Engineer: The target is a bacterial guanylate cyclase domain-containing protein, possibly a single domain of it: MPLFPESNESDELESKQLLERFSNIDFANESTELKSESKQLLERIKRTNNIDSVKQPRTLYSYMSESPPEGEVREASILFVNLYGVDRLTQHMKTATRVELLNHFFEVMVTAIFENRGTLDKYIGSAIMAVFNSPLPLEDHALMAIKTALAMRDRLPDVNSHWFPDEQQPLTIGIGINTDQVFCGDVGSSKRMEFTAVGHGVNVANHLSQQSPHYGCDILIGQKTYQSCAESIQVRERDSTQLKPEGTRFNVYELIGLLDAT

The starting nanobody, numbered sequentially along the chain like the target, is: QVQLVESGGGLVQPGGSLRLSCVASGFTVSTGPINWFRQAPGKEREFVAGVSGYSGLTYYADSVKGRFTVSRDDAKNTVYLQMNSLKPEDTGVYYCKRPPYGRLPDLWGQGTQVTVSS

The two are predicted to dock like this:
């Protein structure tokens, strides 16, 4: 059997398709232990990626979580923040200067995550994914995600004023938060494992972050995130949308601020 | 009423000093950045200096670096612009501004006149 890339191309496509299926699973109403069907899909992903769980060490975050080695379903609050306007505002910058700008933005955003006991899950280009209540438990994870988003919104002007003090259309962000049951565990290939959160609830948070500009706002949150914090936050209900294939509609909420200004 | 009000302008000789104040009402001055701009007659407004809200970092246009200093007094809800070694080209109306962020519009003060002339 050849060991070169052309022989692995169909395995890589199958792996992407299986991972996409797994990341679309709605884990709502699952226990902390995966259902049989979800376990079978995960085992198929491991076989396709040549992962032998007996021989693969756990990631650092997997050890920190104190969860089962195969991962678990857990309620978490997922935050995505997207940055807009970089290409437009930096088209005449040297590459080194553009990197300094992006690092400043990341420093400000990631600091807000850590101040609220969130986990920096990954960078996705100029976007950031954070998870609250995984790998380490965080009792008020929906409210801590809310406070993080508000800090991100309120601190973006520091970045804009430093880099673009004269600009009338500065950098903007779009933030999405969703609270749901998600799979938390090691995902990847035998060559690179990454502890992360996956599932339909993660995809909803990402979708909300991308939709916030279309609603003319900076922060959109899902219904369960709102319900978990309703007595503490001010929101504006926006149009419902269909985020699931079965056509179930979900209310989308614009986050305005905290109700308690003390 | 949300507003910014500048004061402290005047006539000064070249090489002199002047301190401008920008008093914020209806919001806390440290919640976001405050920038100074100036406008000479017949010219467009230009950025002068500013201070960020969260970090307190100050930043300056090249034309004023080393001569001007921005500071903030949270107790008085005020931002200051200390102008030293003034030149005739520093003449203009000086404005403070809370820049736009997110969907919030900018907020300008009414301005204060600075004239550098012998």
């Amino acid at each position: 059997m050849p060991l070169f890339p052309e022989s692995n191309e169909s395995d890589e496509l199958e792996s992407k398709q299986l991972l996409e299926r797994f990341s679309n699973i709605d884990f709502a109403n699952e226990s902390t232990e995966l259902k049989s069907e979800s376990k079978q899909l995960l085992e198929r992903i491991k076989r396709t990626n040549n992962i032998d769980s007996v021989k693969q060490p756990r990631t650092l975050y997997s050890y920190m979580s104190e969860s089962p080695p195969e991962g678990e379903v857990r309620e978490a609050s997922i935050l995505f923040v997207n940055l807009y306007g970089v290409d437009r505002l930096t088209q005449h910058m040297k590459t080194a200067t553009r990197v300094e700008l992006l690092n400043h933005f990341f420093e400000v955003m990631v600091t807000a995550i850590f101040e609220n006991r969130g986990t920096l899950d990954k960078y996705i280009g100029s976007a950031i994914m954070a998870v609250f209540n995984s790998p380490l438990p965080l009792e008020d994870h929906a409210l801590m995600a809310i406070k993080t988003a508000l800090a991100m919104r309120d601190r973006l002007p520091d970045v804009n004023s430093h880099w673009f003090p004269d600009e009338q259309q500065p950098l903007t962000i779009g933030i999405g938060i969703n609270t749901d049951q998600v799979f938390c565990g090691d995902v990847g290939s035998s060559k690179r494992m990454e502890f992360t959160a996956v599932g339909h609830g993660v995809n909803v948070a990402n979708h909300l972050s991308q939709q916030s500009p279309h609603y003319g706002c900076d922060i959109l949150i899902g219904q369960k995130t709102y319900q978990s914090c309703a007595e503490s936050i001010q929101v504006r209900e926006r149009d419902s949308t269909q985020l699931k294939p079965e056509g179930t509609r979900f209310n989308v909420y614009e986050l305005i601020g905290l109700l308690d200004a003390t | 009423q949300v507003q910014l009000v500048e004061s402290g302008g005047g006539l000064v000789q070249p090489g002199g000093s002047l301190r401008l104040s920008c008093v914020a009402s209806g919001f806390t001055v440290s919640t976001g950045p405050i920038n100074w701009f100036r406008q000479a007659p017949g010219k467009e407004r230009e950025f002068v200096a500013g201070v960020s809200g969260y970090s307190g970092l100050t930043y300056y246009a090249d034309s004023v670096k080393g001569r001007f200093t921005v500071s903030r007094d949270d107790a008085k809800n005020t931002v200051y612009l200390q102008m030293n070694s003034l030149k005739p080209e520093d003449t203009g109306v000086y404005y403070c501004k809370r820049p736009p962020y997110g969907r919030l519009p900018d907020l300008w003060g009414q301005g204060t006149q600075v004239t550098v002339s012998s």

Analyst: All the structures and effects here are computational predictions, judged at the binding interface, and none is measured.

Engineer: The first trial edits the binder's CDR2 with Ser52 to Asp and Leu57 to Pro. How does it do?

Analyst: It ranks far lower than the starting design, which remains the template. Ser52 packs against the target's Asp158, while Leu57 only grazes the target's His162. The variant has no reliable pose, so its new contacts are unknown. Asp may be repelled by Asp158, and Pro may strain the backbone, but their effects can't be separated.

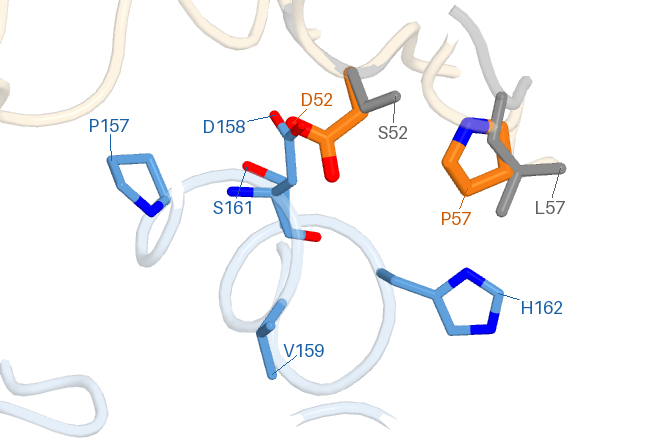
Ser52 to Asp and Leu57 to Pro, overlaid on the template's pose near target Asp158 and His162, with old side chains gray, new ones orange and target residues blue. In every panel, a dashed line is a polar contact in that particular model; the discussion ignores those that don't recur across predictions.

Engineer: What about Leu57 to Phe on its own?

Analyst: That is predicted to be strongly deleterious, and the complex can't be placed with confidence. Leucine's faint contact with the target's His162 does little to explain this. Perhaps a rigid aromatic ring doesn't fit where the more flexible leucine does.

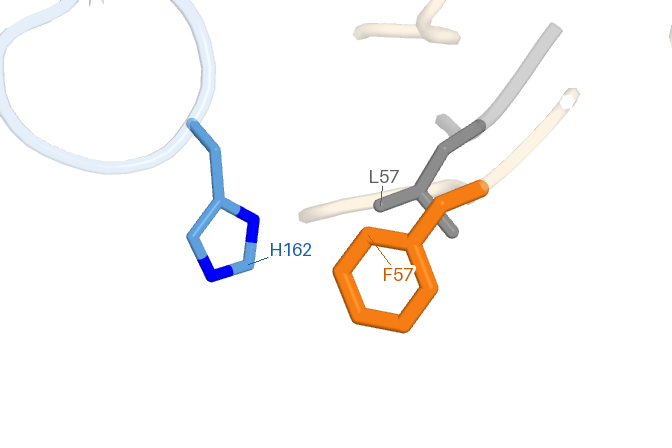
Leu57 to Phe, shown with target His162.

Engineer: Still in CDR2, how do Gly53 to Pro and Tyr59 to Leu fare together?

Analyst: The pair scores far below the template. The backbone of Gly53 hydrogen bonds to the target's Asp158, and Tyr59 rests against the target's Ser161. Proline has no amide hydrogen to donate and restricts the backbone, while leucine lacks tyrosine's ring and hydroxyl. Either could be responsible, and no dependable pose emerges.

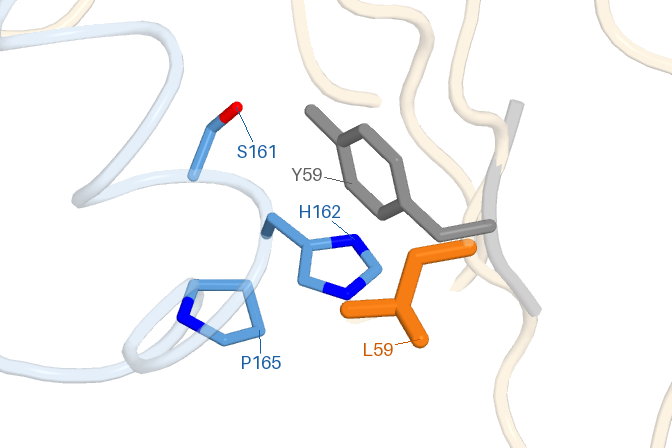
Tyr59 to Leu, shown with target Ser161, His162 and Pro165.

Engineer: Moving to CDR1, what does Pro33 to Tyr do?

Analyst: It underperforms badly in silico. Pro33 nestles against Pro157 and Ser161 on a target helix, whereas the Tyr variant's position is uncertain. A large aromatic side chain may need more room than this spot offers.

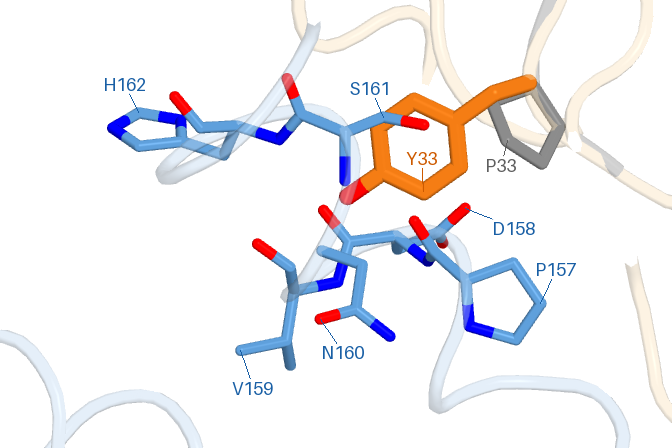
Pro33 to Tyr, overlaid on the template's pose beside target Pro157 through His162.

Engineer: And Pro33 to Val?

Analyst: This also ranks far lower, with no trustworthy pose. Valine is nonpolar and close to proline in size, so bulk alone is a poor explanation. Proline's ring may both shape CDR1 and fit the surface at the target's Pro157 and Ser161.

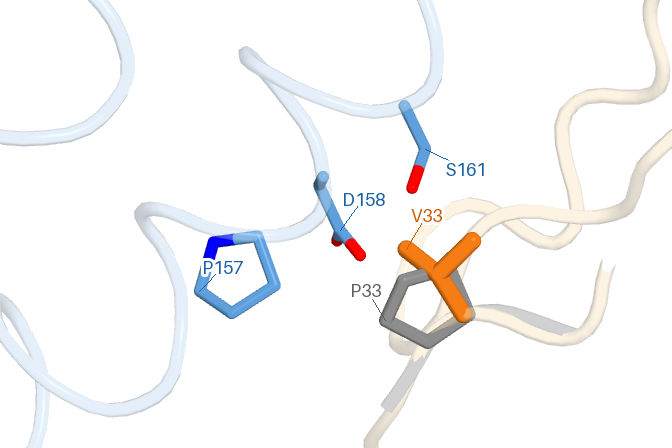
Pro33 to Val, overlaid on the template's pose near target Pro157, Asp158 and Ser161.

Engineer: What happens with Thr31 to Glu in CDR1 plus Pro100 to Lys in CDR3?

Analyst: The combination is predicted to be beneficial and becomes the template. Glu31 just brushes the target's Asp154, as Thr31 does. Pro100 lies lightly against the target's Gln168 and Pro170, and Lys100 has a similarly faint contact with Pro157 instead. These contacts don't explain the gain. Lysine might loosen CDR3 or suit the acidic surface nearby, but neither edit can be credited alone.

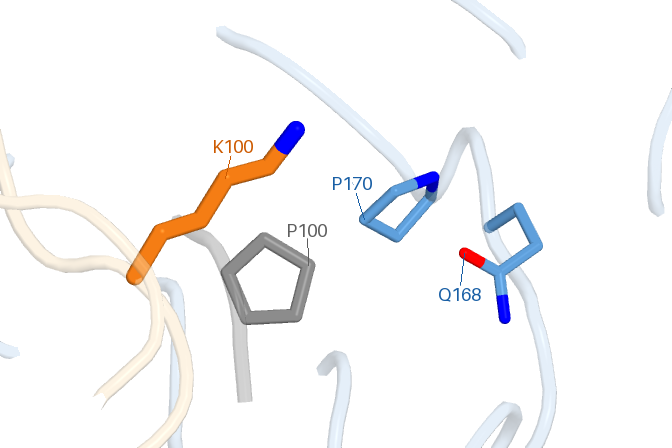
Pro100 to Lys, shown with target Gln168 and Pro170.

Engineer: On that template, how does Asn35 to Asp in CDR1 compare?

Analyst: It scores far below it. Asn35 hydrogen bonds to the target's Ser161, and the Asp variant yields no credible pose. The shape hardly changes, but an amide that can donate hydrogen bonds becomes a carboxylate that only accepts them. This position probably needs the donor, or tolerates negative charge poorly.

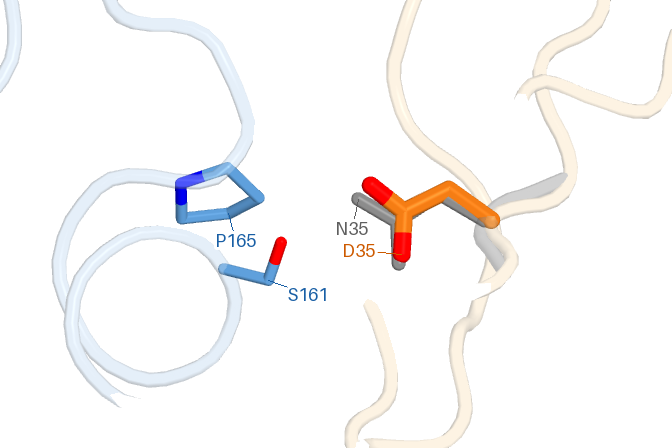
Asn35 to Asp, overlaid on the template's pose near target Ser161 and Pro165.

Engineer: What is the effect of Tyr54 to Leu in CDR2?

Analyst: The predicted effect is severely deleterious, leaving the binder without a well-defined placement. Tyr54 hydrogen bonds to the target's Glu115, packs against Arg155 and bonds through its backbone to Asp158. Leucine could in principle keep the backbone bond, so the likelier losses are the hydroxyl for Glu115 and the flat ring against the arginine.

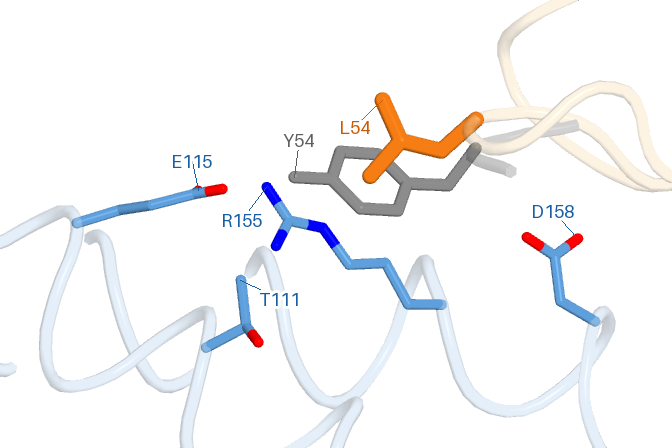
Tyr54 to Leu, overlaid on the template's pose among target Thr111, Glu115, Arg155 and Asp158.

Engineer: How about Gly32 to Tyr in CDR1?

Analyst: It ranks much lower, and its pose is unreliable. Gly32 makes only glancing contact with the target's Asp158. Tyrosine may crowd that residue, or the loop may depend on backbone angles that glycine adopts most easily.

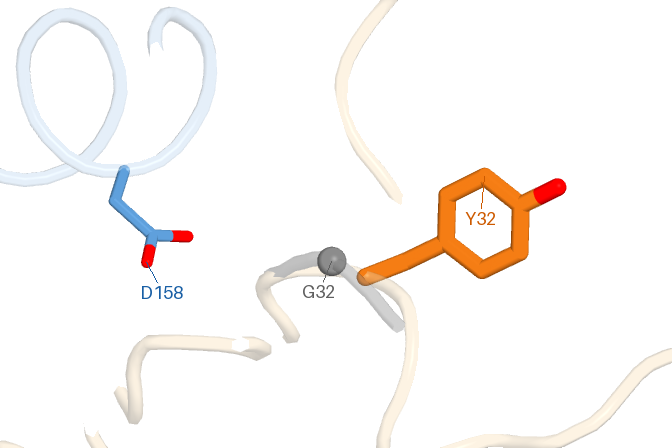
Gly32 to Tyr, shown with target Asp158.

Engineer: What comes of pairing Ser52 to Ile with Tyr59 to Gln in CDR2?

Analyst: The variant underperforms the template by a wide margin, with no convincing pose. Ser52 sits against the target's Asp158, and Tyr59 now packs against both Ser161 and His162. Isoleucine would bring nonpolar bulk next to a carboxylate, and glutamine would give up the ring's broad surface. Both are plausible costs, but this trial can't tell them apart.

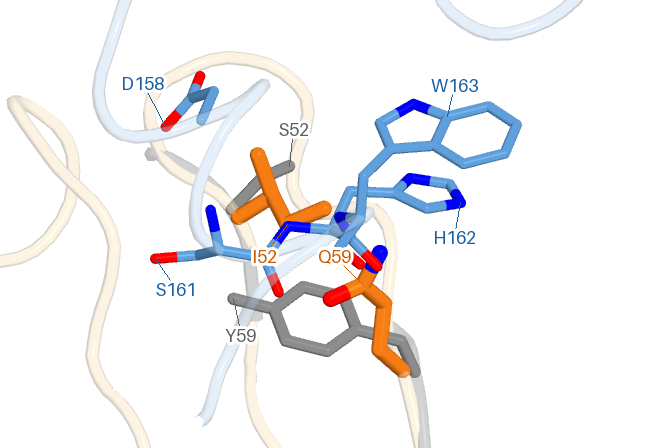
Tyr59 to Gln and Ser52 to Ile, overlaid on the template's pose near target Asp158, Ser161, His162 and Trp163.

Engineer: Back in CDR1, what about Pro33 to Thr?

Analyst: It is predicted to be highly deleterious. In this template Pro33 packs against the target's Pro157, Asp158 and Ser161, while the Thr variant can't be positioned reliably. A small polar side chain evidently does not replace the ring any more than valine does.

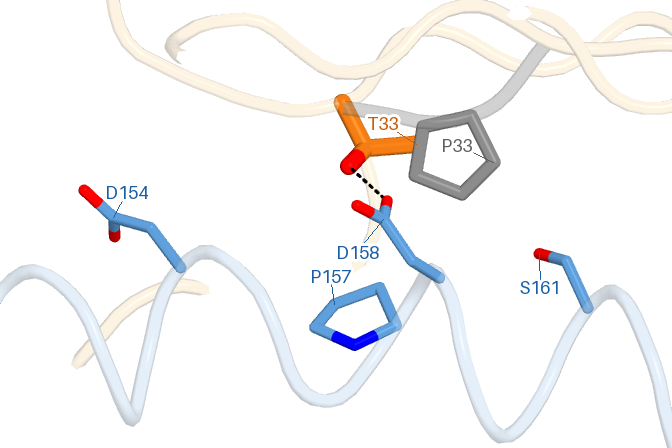
Pro33 to Thr, overlaid on the template's pose near target Asp154, Pro157, Asp158 and Ser161.

Engineer: In CDR3, how does Gly102 to His do?

Analyst: It far outperforms the template in silico and takes its place. Gly102 scarcely reaches the target's Arg153 and Asp218, whereas His102 both hydrogen bonds to Arg153 and packs against it. A neutral imidazole suits arginine because it can accept a hydrogen bond and offer a flat face.

Elsewhere, the binder's Tyr59 gains a hydrogen bond to Ser161, and Lys100 gains one to the backbone of Gln168. The backbone of the binder's Phe47 loses its bond to Asp166. Some of the benefit may therefore come from the whole interface resettling.

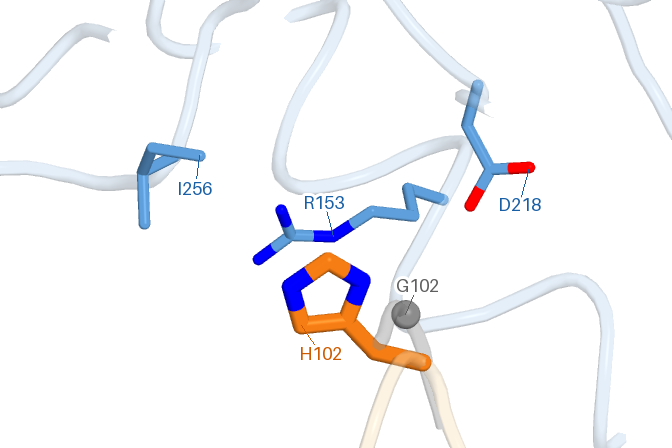
Gly102 to His, shown with target Arg153, Asp218 and Ile256.

Engineer: What if that position changes again, with His102 to Ser?

Analyst: The variant scores below the template, so histidine stays. Ser102 still hydrogen bonds to the target's Arg153 and adds a bond to Asp154, but the packing against Arg153 is gone. The binder's Arg103 picks up packing against Ile256, while Lys100 loses its bond to the Gln168 backbone and Tyr101 loses one to Asp154. Together with the glycine result, this suggests that the ring's packing matters as well as the hydrogen bond.

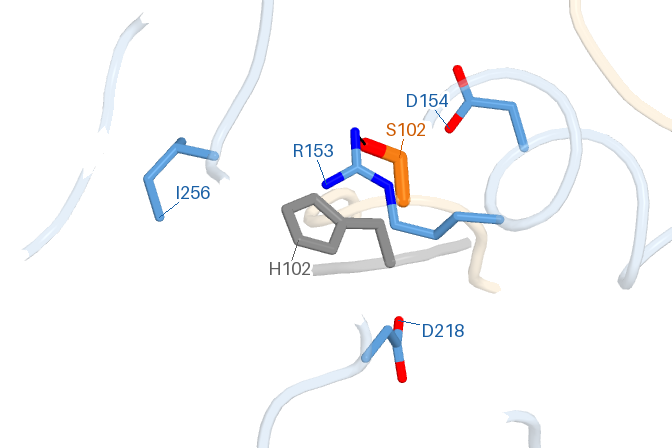
His102 to Ser, shown with target Arg153, Asp154, Asp218 and Ile256.

Engineer: And Pro33 to Ile in CDR1?

Analyst: That ranks far lower and gives no dependable pose. A larger aliphatic side chain appears unable to stand in for proline against the target's Pro157 and Ser161. With Tyr, Val and Thr behaving alike, the likely requirement is proline's own shape and backbone restraint.

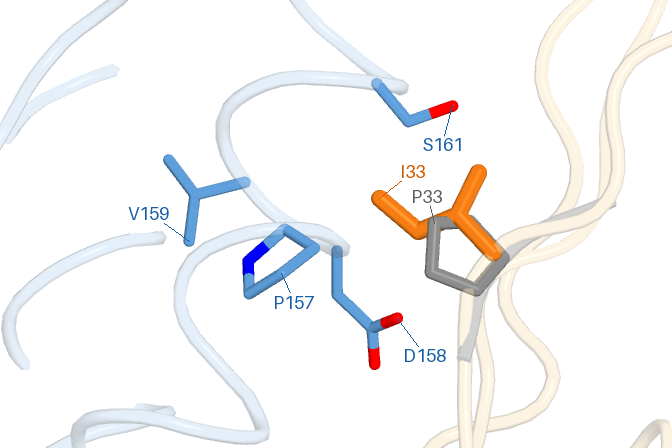
Pro33 to Ile, overlaid on the template's pose near target Pro157, Asp158, Val159 and Ser161.

Engineer: How does Tyr101 to Ser in CDR3 compare?

Analyst: It scores above the template and is carried forward. Tyr101 hydrogen bonds to the target's Asp154 and packs against it, while Ser101 merely skims Pro157, so the local contacts don't account for the gain. However, the binder's Asn35 gains a hydrogen bond to the backbone of the target's Ser161. Removing the bulky ring may let the binder sit better against that helix.

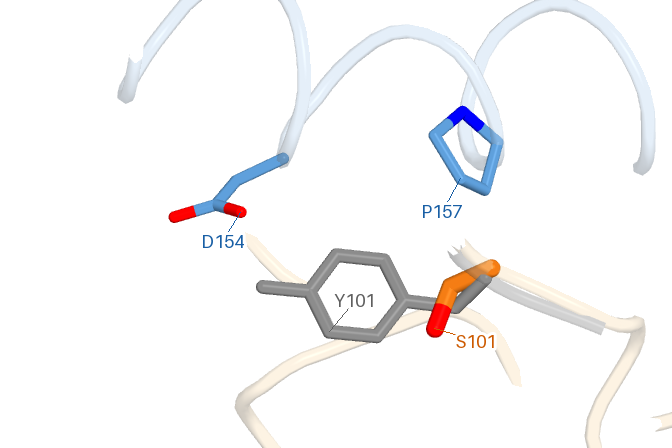
Tyr101 to Ser, shown with target Asp154 and Pro157.

Engineer: Which design is best overall?

Analyst: The one carrying Thr31 to Glu, Pro100 to Lys, Tyr101 to Ser and Gly102 to His. It ranks far higher than the start, and its interface is predicted with confidence: QVQLVESGGGLVQPGGSLRLSCVASGFTVSEGPINWFRQAPGKEREFVAGVSGYSGLTYYADSVKGRFTVSRDDAKNTVYLQMNSLKPEDTGVYYCKRPKSHRLPDLWGQGTQVTVSS

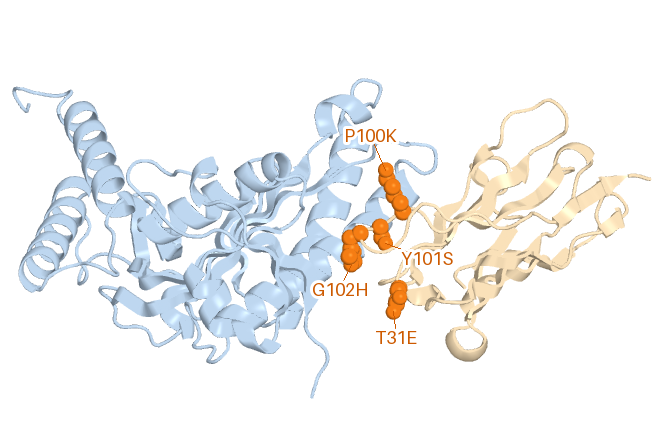
The whole final complex, with the target pale blue, the binder pale orange and side chains that differ from the start as orange spheres.

Engineer: What does this target want from a binder?

Analyst: The predictions favor a close fit along the target's helical stretch from Arg153 to His162. On the binder, that means proline at 33 against Pro157, Asp158 and Ser161, and a neutral amide at 35 bonding to the Ser161 backbone. Tyr54 supplies a ring for Arg155 and a hydroxyl for Glu115, and its backbone joins that of Gly53 in bonding to Asp158. Small Ser52 also meets Asp158, and Tyr59 covers Ser161 and His162, although positions 52, 53 and 59 change only in paired edits. The framework's Phe37 and Phe47 give aromatic packing against the target's Pro165.

In CDR3, the predictions favor histidine at 102, which both bonds to and packs against Arg153, and small serine over tyrosine at 101. Glu31 and Lys100 are supported only as a pair. They disfavor replacing Pro33, putting a negative charge at 35, swapping Tyr54 for an aliphatic residue, and adding aromatic bulk at 32 or 57, even though those two positions make little contact with the target.